# Designing a nanobody against a DUF1330 protein

The target is a DUF1330 domain-containing protein from Methylorubrum extorquens.

Target sequence: MAKGFWIVRVDVSDAEAYKAYAAANGAAFARFGGRFLVRGGAFEAVAGQARARNVIVEFPSYDDALACWNSDLYQSARALQKGGAEADILVIEGYDGPQPVVSEPSPMPGTASE

Starting nanobody, numbered sequentially along the chain: QVQLVESGGGLVQAGGSLRLSCAASGRPFKNYNMGWFRQAPGKERDIVAAIIVGFLDIYYADSVKGRFTISRDNAKNTVYLQMNSLKPEDTAVYYCNAGSGDYPLEEVFTSWGQGTQVTVSS

Backbone model:
Amino acid sequence: MAKGFWIVRVDVSDAEAYKAYAAANGAAFARFGGRFLVRGGAFEAVAGQARARNVIVEFPSYDDALACWNSDLYQSARALQKGGAEADILVIEGYDGPQPVVSEPSPMPGTASE
Amino acid sequence: QVQLVESGGGLVQAGGSLRLSCAASGRPFKNYNMGWFRQAPGKERDIVAAIIVGFLDIYYADSVKGRFTISRDNAKNTVYLQMNSLKPEDTAVYYCNAGSGDYPLEEVFTSWGQGTQVTVSS
Repeated sequence: MAKGFWIVRVDVSDAEAYKAYAAANGAAFARFGGRFLVRGGAFEAVAGQARARNVIVEFPSYDDALACWNSDLYQSARALQKGGAEADILVIEGYDGPQPVVSEPSPMPGTASE
Repeated sequence: QVQLVESGGGLVQAGGSLRLSCAASGRPFKNYNMGWFRQAPGKERDIVAAIIVGFLDIYYADSVKGRFTISRDNAKNTVYLQMNSLKPEDTAVYYCNAGSGDYPLEEVFTSWGQGTQVTVSS
């Protein structure tokens, strides 16, 4: 089963309100099996616009990720922001398919053949 | 890789002031959390102050609140620690640190300077 994810991009304008939200949101993530893969990490805006804070949360499934977002537990925590943050947030399904492979020249086994 | 160089330490009498500087090079630092830590002889390394970029937040240890001020000058790629009303218990090696993540108290701070000695005489 593919994992589910939140991709969150946030600009914070009220640090105290946002800290209250951040302190409260862990219960929802724990309930729905969320784990942080990215949590306010340092970044470079290499193209386009970036918001100041970026978060990725992994969940056991897309349905768990969406259920977390829709839960009273999460939405009660989010309300603590009191408009002190602007965010772009999506819930997205993970990818379990093949990964790109690097085609490097294999070391020829001591040979002149191709 | 990030290189950090602390300066501004020295010997000062109790009640005095010092300003520490941490010059960063290598990568741009505007999006890193920056912190000051200290280690007294025989003691664990403790967080003193930090700037948390994504929260627009500044943290101070209770023992330094109201006396110390952390600031950042992005044009100079430098972080400062202004230390006022110094006490003998502030005597330590002070380290600048750069990291990422939400809070400076955790192990996410991974790039360290070599430290600068601050000695406060009674």

All structures and effects on binding described here come from computation, not from experiment.

## The helical face and the arginine pair

Trial 1 combines F55->R and G101->V. The binder's F55, in CDR2, lies against target Y18, K19, A22 and R53, while G101, in CDR3, makes a backbone hydrogen bond with target G40. Predicted affinity decreases sharply, and the complex cannot be modelled reliably. Arginine may be repelled by K19 and R53, or valine may crowd the backbone pairing; the trial cannot separate the two.

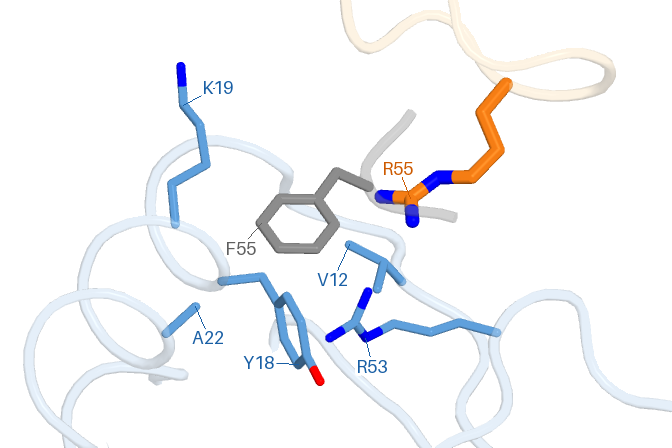
F55->R overlaid on the earlier pose near target Y18, K19, A22 and R53, with the old side chain gray, the new one orange and target residues blue. In every panel, a dashed line is a polar contact in that particular model; the text counts only contacts that most of the models share.

Trial 2 makes D102->Q, replacing a CDR3 aspartate that forms salt bridges with target R39 and R53. This is predicted to weaken binding greatly, and no dependable pose emerges. Glutamine can still hydrogen-bond, so the missing negative charge is the likely cause.

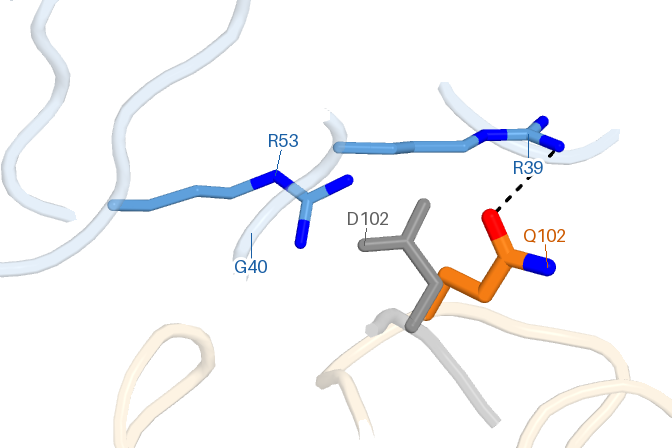
D102->Q beside target R39, G40 and R53.

In trial 3, S100->H changes a CDR3 serine that rests against the target's loop at G41 and A42. Predicted affinity decreases, and the binder's placement becomes uncertain. A ring may be too bulky so close to the target backbone.

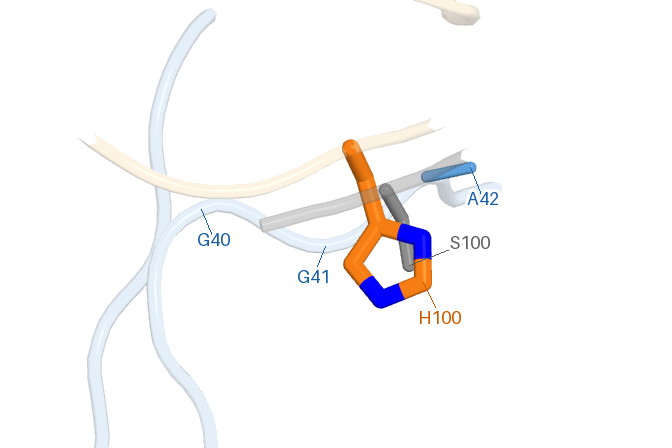
S100->H beside target G40, G41 and A42.

## Around CDR2 and CDR1

Trial 4 is L56->N, at a CDR2 leucine that only grazes target V12 and A15. The edit is predicted to strengthen binding and is carried forward. N56 sits against V12 and hydrogen-bonds to its backbone, which leucine's side chain cannot do, and this probably explains the gain. Elsewhere, binder Y103 takes over from D57 in leaning on target K19, and G101 loses its bond to target G40.

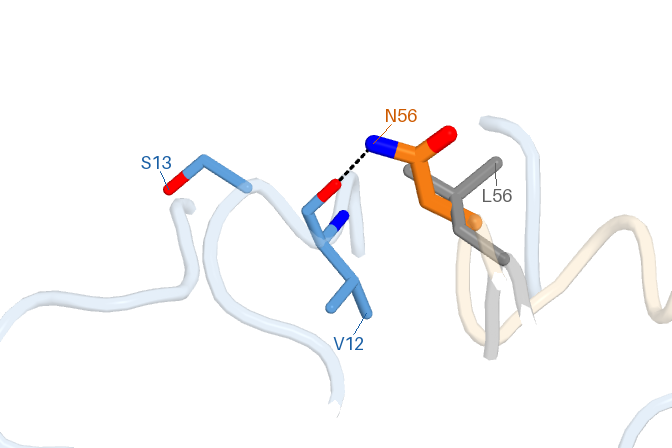
L56->N beside target V12 and S13.

Trial 5 makes F29->L in CDR1, where the phenylalanine has no lasting contact with the target. Predicted affinity is essentially unchanged, and the edit is not kept. Leucine makes no stable contact either, although binder N56 fits less closely against target V12.

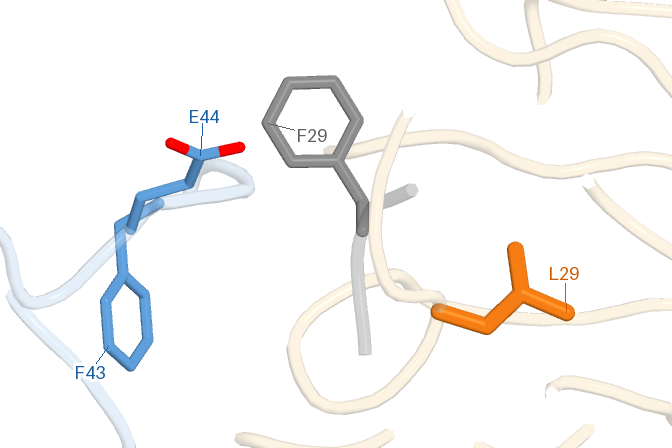
F29->L with target F43 and E44.

Trial 6, F55->L, replaces the ring that spans target Y18, K19, A22 and R53. Binding is predicted to weaken. Leucine reaches only Y18, and binder N56 loses its hold on target V12, although the G101 bond to target G40 returns. A smaller aliphatic side chain apparently cannot cover this patch as a flat ring does.

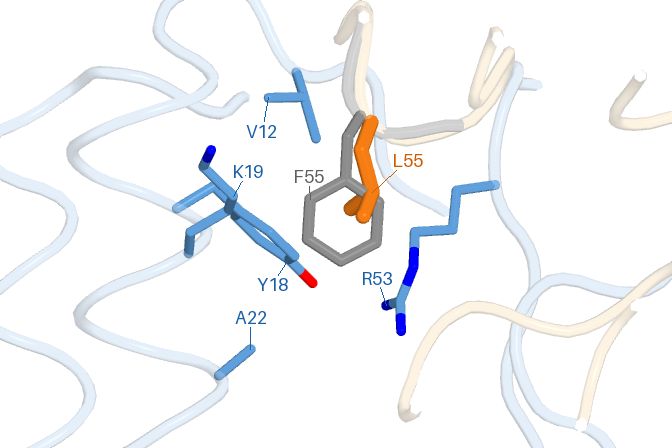
F55->L among target V12, Y18, K19, A22 and R53.

Trial 7 pairs N56->S, at the residue bonded to target V12, with S100->T, at the one touching target G41 and A42. Predicted affinity falls below that of the best design so far. S56 keeps the hydrogen bond but no longer nestles against V12, and T100 retains only G41. Either loss could be responsible.

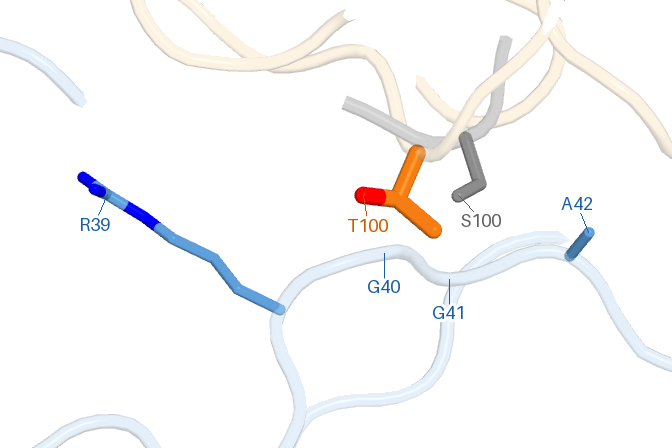
S100->T beside the target stretch from R39 to A42.

## The target segment from R39 to E44, and nearby A52 and R53

Trial 8 reverses a charge with D102->R, at the aspartate bridging target R39 and R53. The predicted loss of affinity is large, and the model finds no reliable arrangement. An arginine facing two others would be expected to repel them.

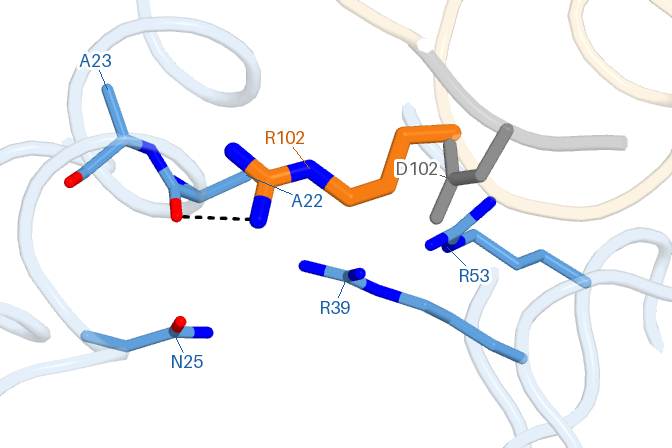
D102->R with target A22, R39 and R53.

Trial 9 brings together N31->D, D102->Q and Y103->Q. In the binder, N31 touches target F43 and hydrogen-bonds to its backbone, D102 holds the arginine pair, and Y103 leans on target K19. The combination is predicted to weaken binding severely, leaving the pose unresolved. D102->Q did as much alone, so we learn little about the other two edits.

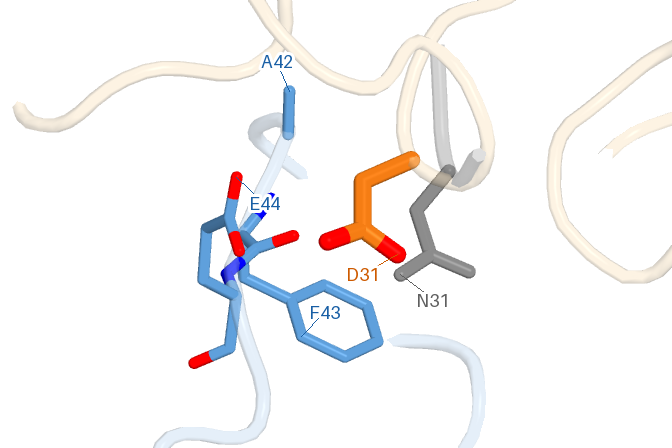
N31->D overlaid on the earlier pose near target A42, F43 and E44.

Trial 10 makes N31->W and G54->S. The binder's N31 is bonded to the backbone of target F43, and its G54 only skims target V12, A52 and R53. Predicted affinity increases, and both edits stay. W31 gives up the hydrogen bond but lies across F43 and A52, a hydrophobic surface suited to an indole. S54 fits against target G40 and R53 and hydrogen-bonds to the arginine. Both look useful, but neither is tested alone.

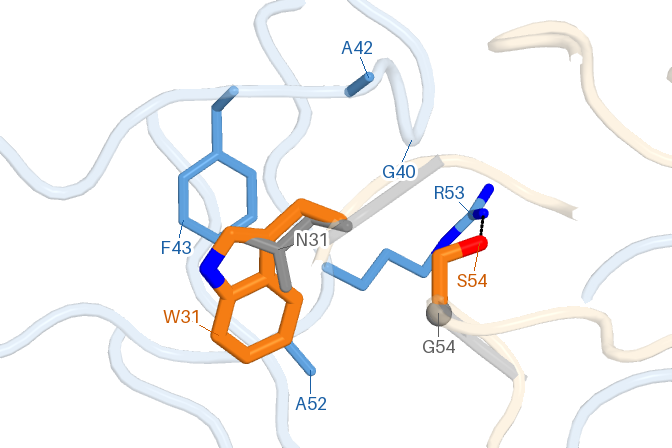
N31->W and G54->S among target G40, F43, A52 and R53.

Trial 11 is P28->N, at a CDR1 proline resting on target E44. It is predicted to strengthen binding and joins the best design so far. Asparagine merely brushes E44, so the contacts do not explain the gain.

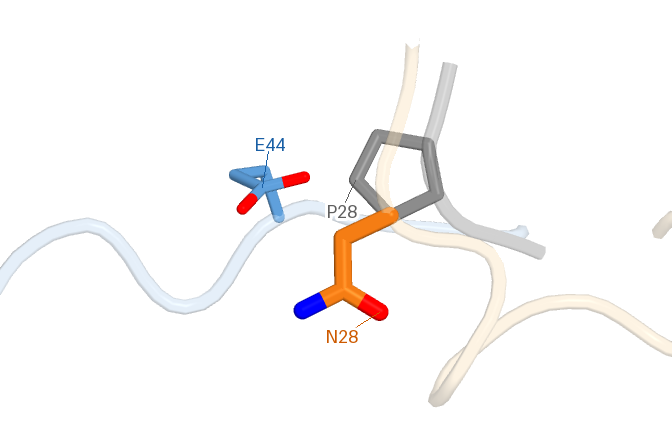
P28->N beside target E44.

## The rim of the interface and the loop backbones

Trial 12 combines F29->I, V53->P and G99->T. The binder's F29 has no stable target contact, V53 lightly touches target A52, and G99 lightly touches target A42. Predicted affinity rises, and all three are carried forward. I29 and T99 make no lasting contact, and P53 still only grazes A52. However, binder D102 gains a backbone hydrogen bond with target R39, while Y103 leaves target K19. The benefit may come from loop shape, though no single edit can be credited.

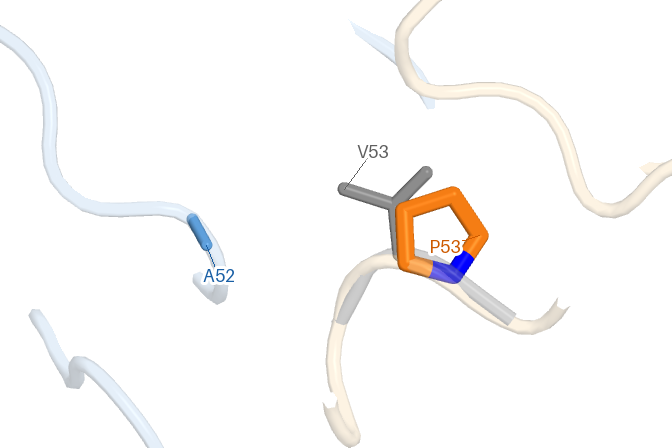
V53->P beside target A52.

Trial 13 makes S100->I, where the serine now hydrogen-bonds to the backbone of target A42. Predicted affinity drops steeply. The binder shifts, isoleucine hardly reaches target G41 and A42, and the G101 bond to target G40, present again in the best design so far, is lost. Together with the histidine and threonine variants, this suggests a tight site suited to a small polar side chain.

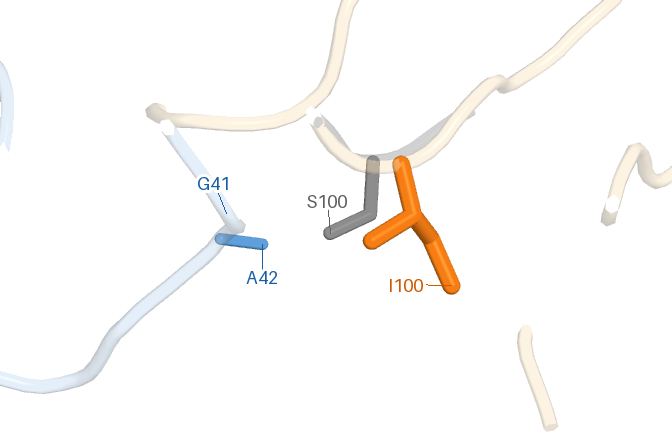
S100->I beside target G41 and A42.

In trial 14, S54->L replaces the serine hydrogen-bonded to target R53. The edit is predicted to weaken binding greatly. Leucine contacts target A52 and R53, but without that bond. Binder F55 trades target A22 and R53 for V12 and A15, N56 loses its bond to V12, and W31 picks up target A42. The extra bulk seems to push CDR2 out of its seat.

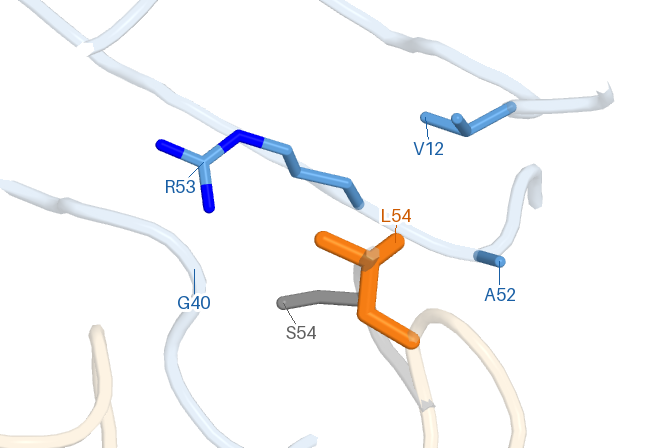
S54->L among target V12, G40, A52 and R53.

Trial 15, Y32->V, shortens a CDR1 residue that lies on target A42. A large decrease in predicted affinity follows. Valine still touches A42, but binder G101 and D102 lose their backbone bonds to target G40 and R39. The tyrosine ring may therefore help hold CDR3 in position.

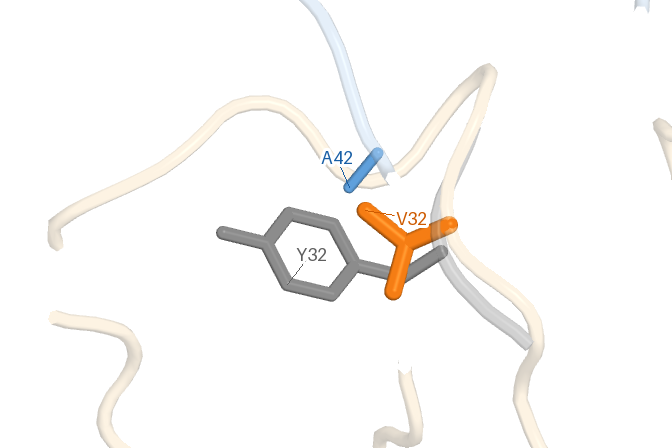
Y32->V beside target A42.

## Across the three loops

Trial 16 makes Y32->K, P53->A and D102->L. The binder's Y32 rests on target A42, P53 skims target A52, and D102 engages target R39 and R53. Binding is predicted to be much weaker, with no trustworthy pose. Losing the aspartate or the tyrosine could suffice, given the earlier single edits, so the effect of A53 is unknown.

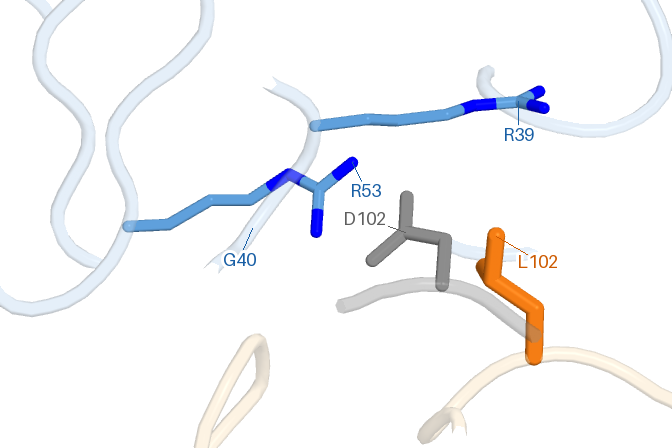
D102->L overlaid on the earlier pose near target R39, G40 and R53.

Trial 17 combines F55->M and D102->Q, changing the ring on the target's helical face and the partner of its arginine pair. Predicted affinity decreases markedly. In a shifted pose, M55 touches only target K19, which binder D57 now also lies against. Q102 has no stable contact, and G101 loses its bond to target G40. Probably neither replacement does the job of the original residue.

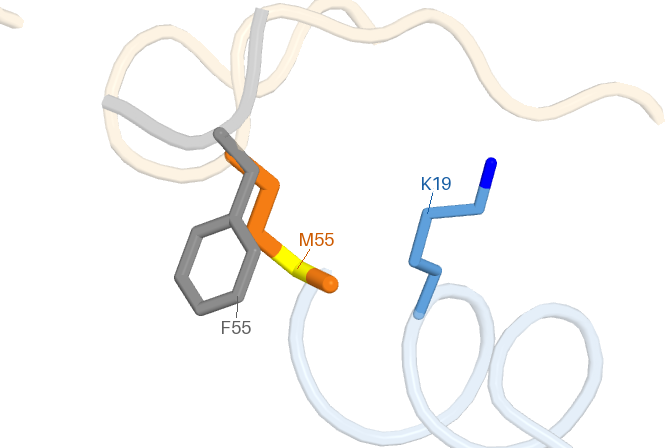
F55->M beside target K19, with the old binder overlaid on the new pose.

Trial 18 pairs Y32->M with D57->W. The binder's Y32 sits on target A42, while D57 touches target A15 and forms a salt bridge with K19, despite lying near the like-charged E16. The pair is predicted to weaken binding. M32 only brushes A42, and W57 lies against A15 and K19 without the salt bridge. The cost could come from losing the tyrosine, the charge or both.

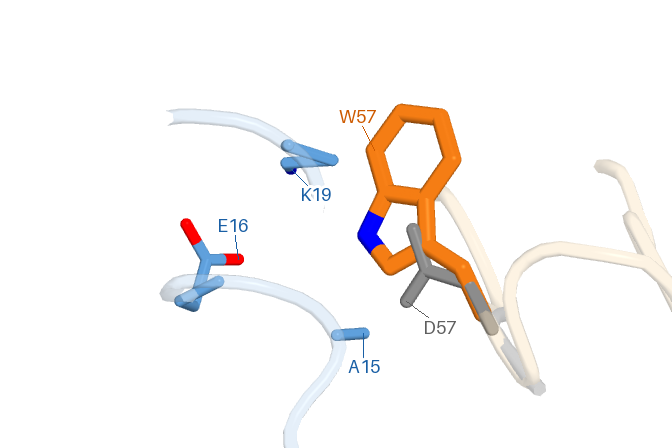
D57->W beside target A15, E16 and K19.

## What the target asks of a binder

The best design overall comes from trial 12 and carries P28->N, F29->I, N31->W, V53->P, G54->S, L56->N and G99->T. Its interface is modelled with confidence, and its predicted affinity is far higher than the starting design's.

Final sequence: QVQLVESGGGLVQAGGSLRLSCAASGRNIKWYNMGWFRQAPGKERDIVAAIIPSFNDIYYADSVKGRFTISRDNAKNTVYLQMNSLKPEDTAVYYCNATSGDYPLEEVFTSWGQGTQVTVSS

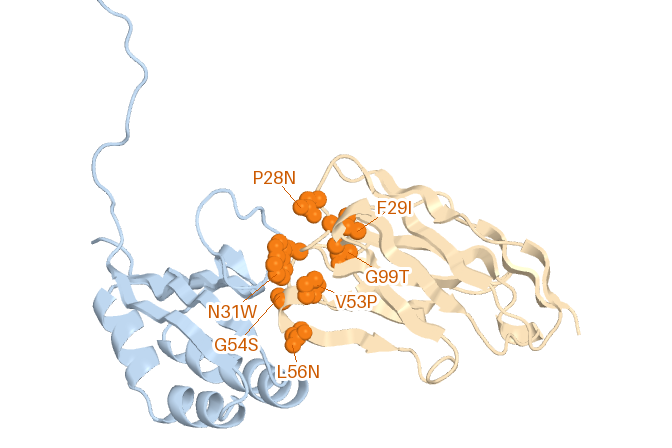
The final complex, with the target pale blue, the binder pale orange and side chains that differ from the start shown as orange spheres.

The predictions favor an aspartate at binder position 102 to meet target R39 and R53; every variant lacking it fares far worse. Beside it, they favor a small serine at 100 and a glycine at 101, which lie close along the target's backbone from G40 to A42. Tyrosine at binder position 32 touches A42 and appears to support this pairing.

In CDR2, the predictions favor an aromatic ring at 55 over target Y18, K19, A22 and R53, with an asparagine at 56 to bond to the backbone of target V12. Less certainly, since these were changed only alongside other edits, they favor tryptophan at 31 over target F43 and A52, and aspartate at 57 near target K19. At binder position 54, serine suits target R53 much better than leucine does.

The changes to avoid, on these predictions, are a neutral or positive residue at binder position 102, added bulk at 100, a large hydrophobic side chain at 54, and loss of the ring at 32 or 55.